# Side-chain replacements in an antibody Fv against a DUF3846 domain-containing protein

The surface that the Fv covers on this DUF3846 domain-containing protein is assembled from strands, loops and a short helical segment. Acidic side chains lie alongside tyrosines and leucines, so the site presents both charged and nonpolar chemistry.

Target sequence: MKLYEVGCIVKDVQPKNGEKISLEEAQALVDGYVELVHLNDDNILLCDEEGLLKHKPINTLATIQARGLGWKGSYLVGSVLFLKDKEF

Starting Fv: VH: EVQLVQSGAEVKKPGASVKVSCKASGYTITKHRIHWVRQAPGQGLEWIGGISAQKGETYYRRKFQGRVTMTADTSTSTVYMELSSLRSEDTAVYYCARIPVSRYGSKGRQDYWGQGTLVTVSS VL: DVQVTQSPSSLSASVGDRVTITCRSSQSLYDEDVLIIISWYLHKPGKAPQLLIYDVSFRASGVPDRFSGSGSGTDFTLTISSLQPEDFATYYCLQVTPGNITFGQGTKVEIK

All structures and binding effects described here are predicted by computation, and none has been measured. Numbering is sequential along each chain rather than by an antibody scheme. Binder residues are marked VH or VL, and unmarked residues belong to the target. Each mutant is made from, and compared with, the best design so far, called the template.

In the starting model, VH meets Y33 and the acidic residues D31, E35, E49 and E50, while VL lies against L52, L53 and H55.

## 1. VH 98 and VL 100

The change of R to W at VH position 98 with N to D at VL position 100 is predicted to be roughly neutral for binding. Old and new side chains alike only graze the target, at E49 and L53 respectively, which may explain the tolerance. The starting design remains the template.

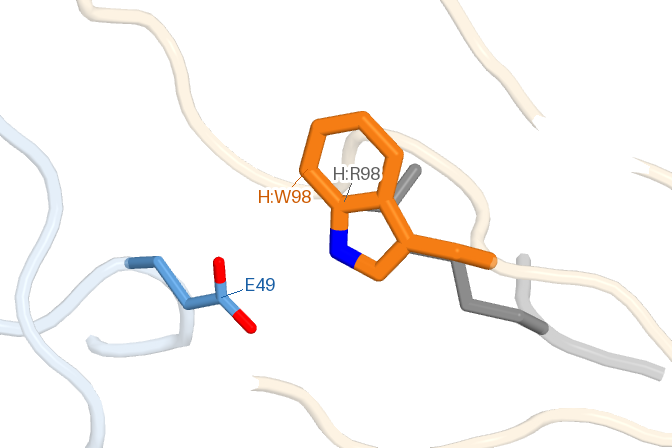
R to W at VH position 98 near E49, with the old side chain gray, the new one orange and target residues blue. Dashes in these pictures mark polar contacts in a single prediction; the description keeps to bonds found in a majority of the models.

## 2. VL 97

Introducing T to S at VL position 97 decreases predicted affinity. The threonine, in CDR-L3, has only marginal contact with L52 and L53, and the mutant cannot be placed reliably on the target. The contacts do not explain the loss, and the threonine stays.

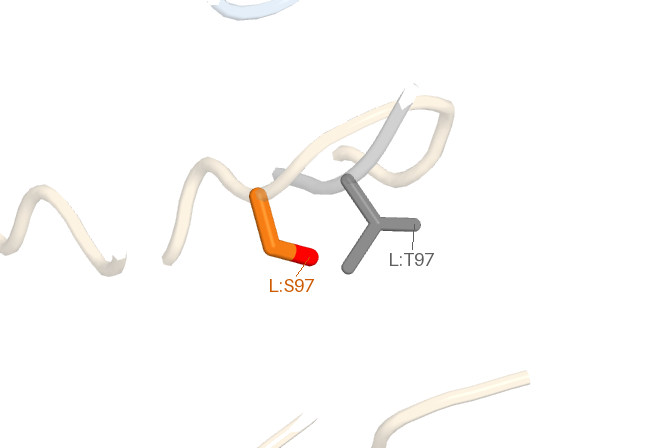
T to S at VL position 97, with no target residue near enough to draw.

## 3. VH 104 and VL 96

Should the binder carry Y to N at VH position 104 and V to W at VL position 96, its affinity is expected to fall. In the template, VH Y104 of CDR-H3 rests against E35, V37, C47 and L76, and VL V96 against L53. The mutant has no dependable binding geometry and is set aside. Asparagine may be too small and polar to replace the ring, or tryptophan too bulky to replace valine.

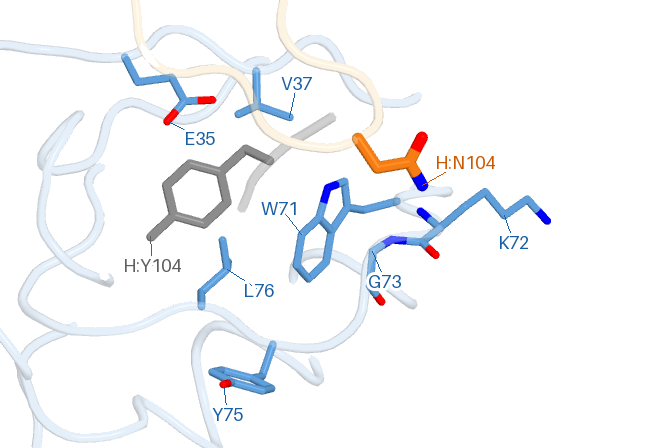
Y to N at VH position 104, among E35, V37, W71 and L76.

## 4. VH 102, VL 37 and VL 98

The mutant with S to L at VH position 102, I to M at VL position 37 and P to L at VL position 98 is predicted to bind less avidly than the template. VH S102 hydrogen-bonds to E35, which a leucine side chain cannot do, while VL I37 and VL P98 contact L52 and H55 respectively. The mutant complex is too uncertain to show which loss matters, and none of the replacements is kept.

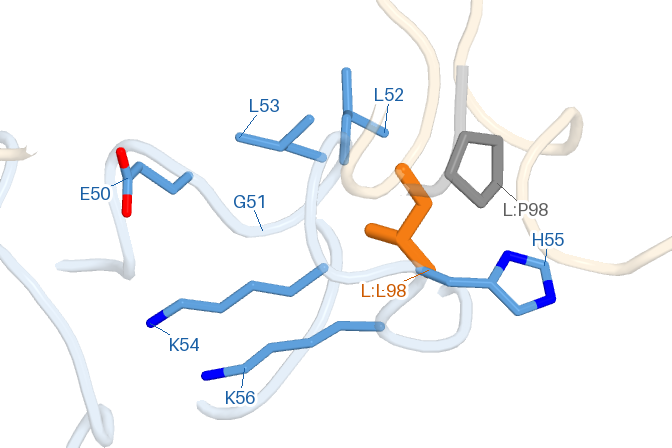
P to L at VL position 98 near L52, L53 and H55, with the mutant laid onto the template's pose.

## 5. VH 101, VH 102 and VL 101

Changing V to L at VH position 101, S to N at VH position 102 and I to W at VL position 101 is predicted to hurt binding. The small VH residues fit against E35, E49 and E50, whereas VL I101 only brushes L53. All three replacements add bulk, so crowding is plausible, although no reliable structure confirms it. The template stands.

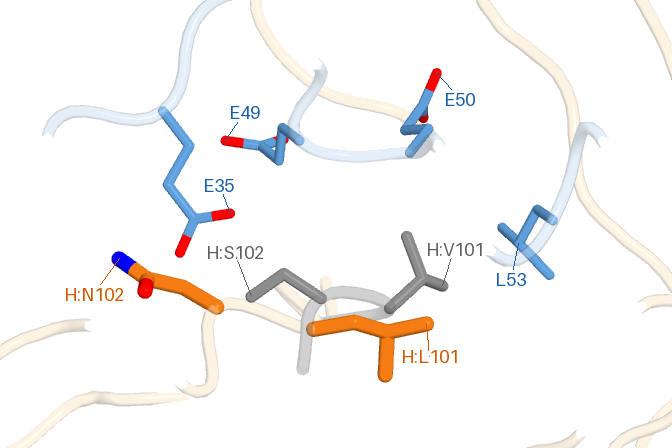
V to L at VH position 101 and S to N at VH position 102, with E35, E49, E50 and L53.

## 6. VH 29, 52 and 103

Introducing I to V at position 29, S to E at position 52 and R to I at position 103 into VH increases predicted affinity. VH V29 comes into light contact with Y33, and VH E52 preserves the serine's hydrogen bond and packing with that ring. VH I103 gives up the arginine's hydrogen bond to S74 but stays against L52. A nonpolar neighbour may suit this leucine better, though no replacement is tested alone. This mutant becomes the template.

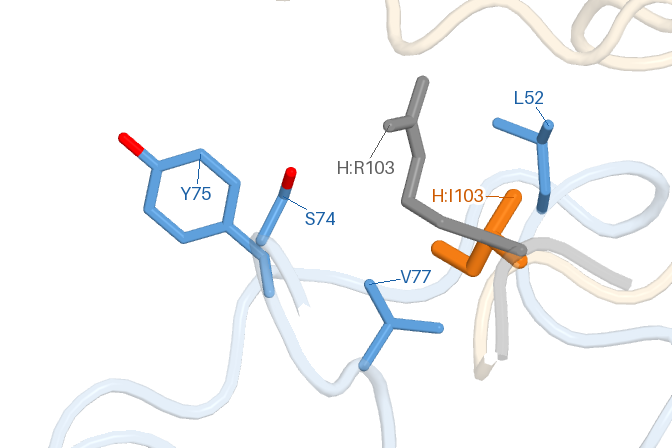
R to I at VH position 103, with L52, S74, Y75 and V77.

## 7. VH 33, 54 and 106

Should VH carry R to A at position 33, Q to R at position 54 and S to T at position 106, affinity is expected to fall. VH R54 gains a salt bridge to D31 and contacts with Q27 and Y33, and VH T106 keeps the hydrogen bond to E35. However, VH A33 loses the arginine's salt bridge to E50 and its contact with L53, which may outweigh those gains. The template is unchanged.

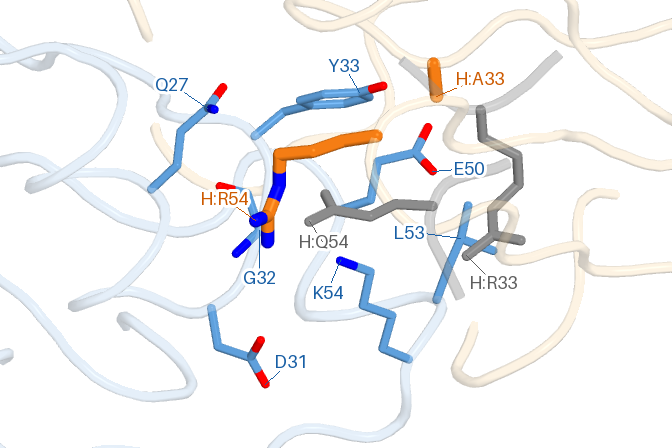
R to A at VH position 33 and Q to R at VH position 54, with Q27, D31, Y33, E50 and L53.

## 8. VH 30, 104 and 109

The VH mutant with T to N at position 30, Y to D at position 104 and R to Y at position 109 is expected to bind far less avidly than the template. Before replacement, VH T30 makes a backbone hydrogen bond to Y33, VH Y104 combines ring packing with hydrogen bonds to D48 and W71, and VH R109 pairs with E49. The mutant yields no credible complex and is dropped. Losing the ring while making CDR-H3 more negative probably suits this acidic surface poorly.

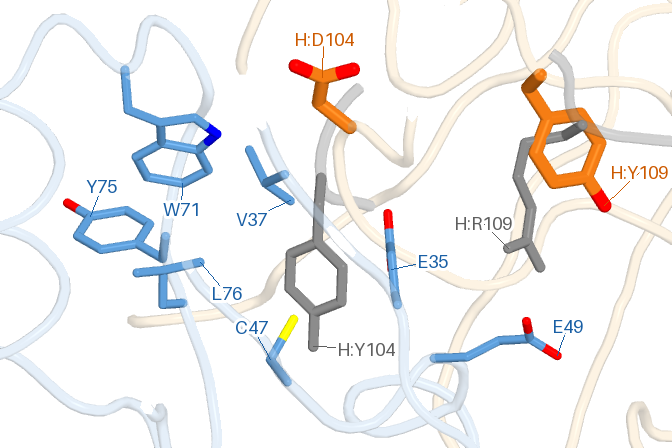
Y to D at VH position 104 and R to Y at VH position 109, with E35, C47, E49, W71 and L76.

## 9. VH 33

The change of R to A at VH position 33, made alone, is predicted to hurt binding. The salt bridge to E50 and the contact with L53 vanish again, and a new hydrogen bond from VH H35 to E50 does not appear to compensate. VH E52 also loses its hydrogen bond to Y33 and sits near the like charges of D48 and E50. The arginine, which is retained, may therefore both grip E50 and offset neighbouring negative charge.

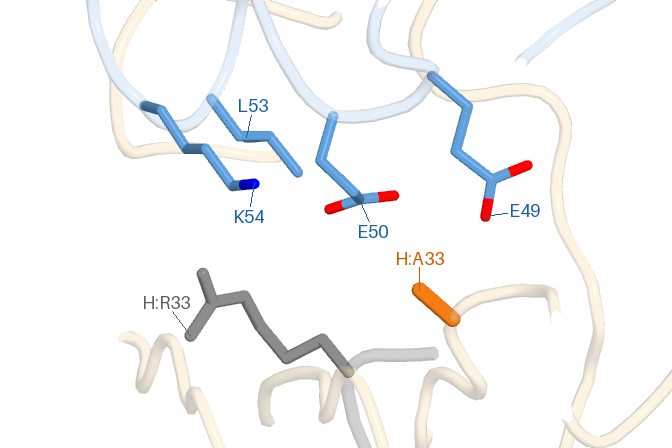
R to A at VH position 33, with E49, E50, L53 and K54.

## 10. VH 31 and 33

Introducing K to E at position 31 and R to A at position 33 into VH decreases predicted affinity. VH E31 only skims L23, Y33 and E49. VH A33 gains a backbone hydrogen bond to E49 and VH E52 pairs with K54, but the salt bridges from VH R33 to E50 and VH R109 to E49 are lost. The new contacts apparently cannot make up for the missing arginine, and the template stands.

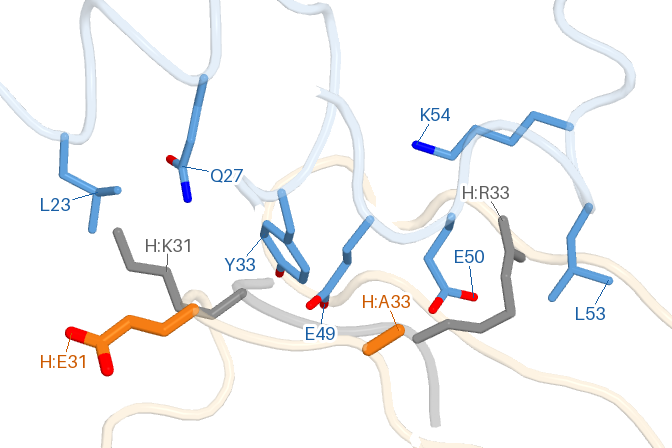
K to E at VH position 31 and R to A at VH position 33, with L23, Y33, E49 and E50.

## 11. VH 54 and 109

Should VH carry Q to R at position 54 and R to K at position 109, affinity is expected to rise. VH R54 reaches loosely toward Q27, G32 and Y33, where the glutamine has no persistent contact. VH K109 keeps the positive charge but moves its salt bridge from E49 to E35. Either the new pairing or the added charge near an acidic surface could be responsible, and both replacements enter the template.

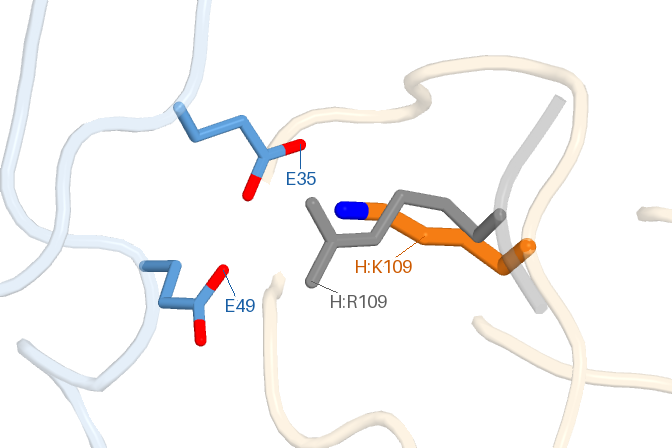
R to K at VH position 109, with E35 and E49.

## 12. VL 36

The mutant with I to F at VL position 36 is predicted to bind more avidly than the template. The isoleucine makes no lasting contact, and the phenylalanine only just reaches L52. Elsewhere, VL L35 gains contact with I58 and VH Y104 with D48, while VH S102 loses E49 and VL V96 loses L53. The benefit may thus be indirect, through a resettling of the loops. The phenylalanine is carried forward.

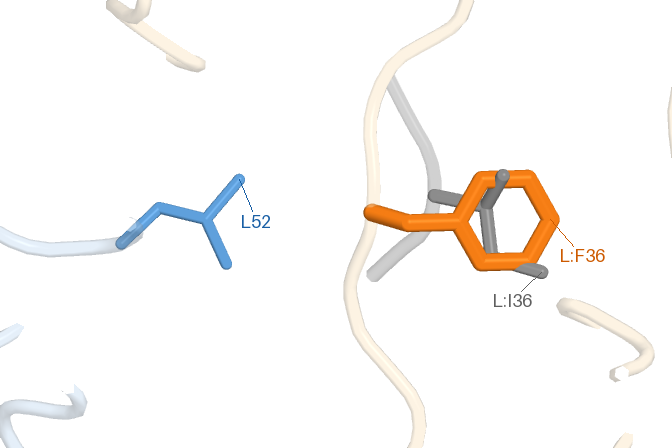
I to F at VL position 36, beside L52.

## 13. VH 31, VH 57 and VL 97

Changing K to E at VH position 31, E to R at VH position 57 and T to S at VL position 97 is predicted to hurt binding. VH E31 meets L23, VH R57 removes a like charge near E50 without finding a partner, and VL S97 remains peripheral. The hydrogen bond from VH E52 to Y33 is lost, as is packing by VH R33 against L53. The serine, unfavourable alone in mutant 2, may contribute again. None of the three is kept.

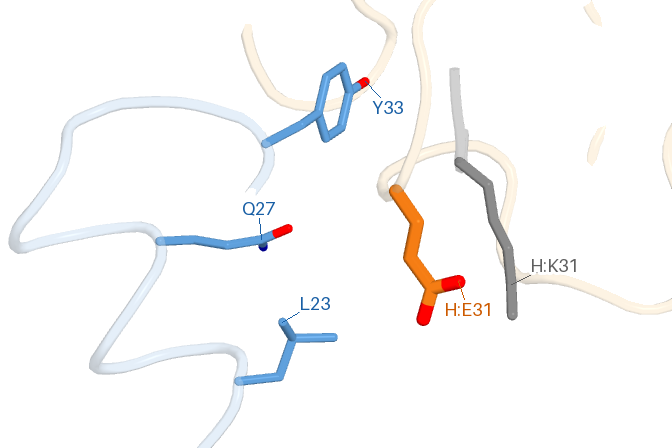
K to E at VH position 31, with L23, Q27 and Y33.

## 14. VH 106, VL 37 and VL 100

Introducing S to T at VH position 106, I to T at VL position 37 and N to T at VL position 100 increases predicted affinity. VH T106 retains the hydrogen bond to E35 and adds packing against E35 and V37, plausibly through its extra methyl group. VL T37 still lies against L52, and VL T100 still grazes L53. Their contributions cannot be separated, and all three join the template.

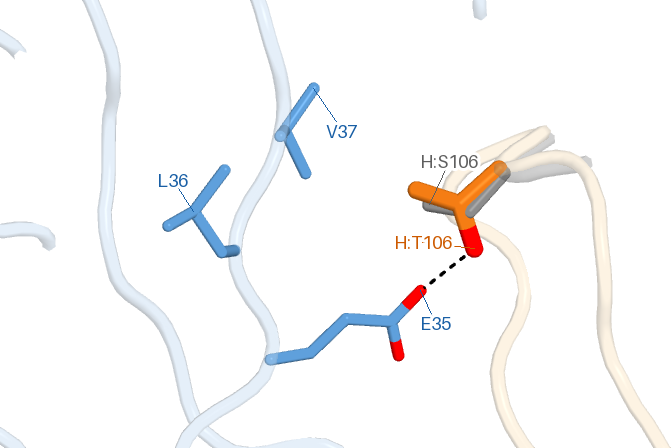
S to T at VH position 106, with E35, L36 and V37.

## 15. VL 32 and 98

Should VL carry E to I at position 32 and P to S at position 98, affinity is expected to fall sharply. Neither residue at VL position 32 holds a steady contact. VL P98 lies against L52 and H55, whereas the serine keeps only H55. Losing proline's nonpolar ring and backbone restraint may loosen CDR-L3, although an indirect effect of VL I32 remains possible. The template is retained.

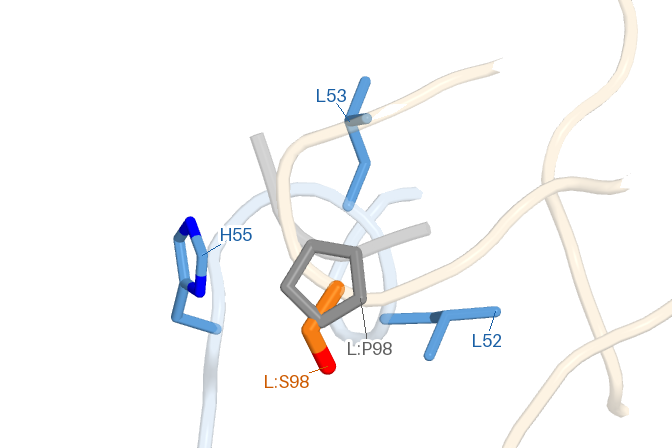
P to S at VL position 98, with L52, L53 and H55.

## The resulting design and the preferences of the target

The best design is mutant 14, which accumulates the replacements of mutants 6, 11, 12 and 14. It is predicted to bind far better than the starting Fv, and its interface is modelled with confidence.

Final Fv: VH: EVQLVQSGAEVKKPGASVKVSCKASGYTVTKHRIHWVRQAPGQGLEWIGGIEARKGETYYRRKFQGRVTMTADTSTSTVYMELSSLRSEDTAVYYCARIPVSIYGTKGKQDYWGQGTLVTVSS VL: DVQVTQSPSSLSASVGDRVTITCRSSQSLYDEDVLFTISWYLHKPGKAPQLLIYDVSFRASGVPDRFSGSGSGTDFTLTISSLQPEDFATYYCLQVTPGTITFGQGTKVEIK

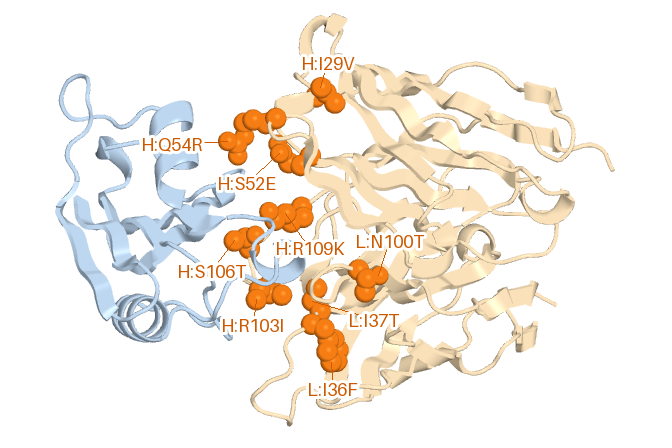
The final complex, with the target pale blue, the binder pale orange and side chains that differ from the start as orange spheres.

At the acidic patch, the predictions favour positive charges and small hydrogen-bond donors. VH R33 pairs with E50, VH H32 bonds to E49, and VH K109, VH S102 and VH T106 converge on E35. Beside them, VH Y104 supplies an aromatic ring against C47, L76 and V77, while VH T30 and VH E52 hold Y33.

Around L52, the predictions favour mostly nonpolar side chains: VH I103, VL L35, VL V96 and VL P98, with VL F36 at the margin and threonine accommodated at VL position 37.

Single replacements argue against alanine at VH position 33 and serine at VL position 97. With less certainty, because the evidence comes from combined mutants, the predictions also favour keeping VH positions 101 and 102 small, preserving the rings of VH Y104 and VL P98, and avoiding added negative charge in CDR-H3.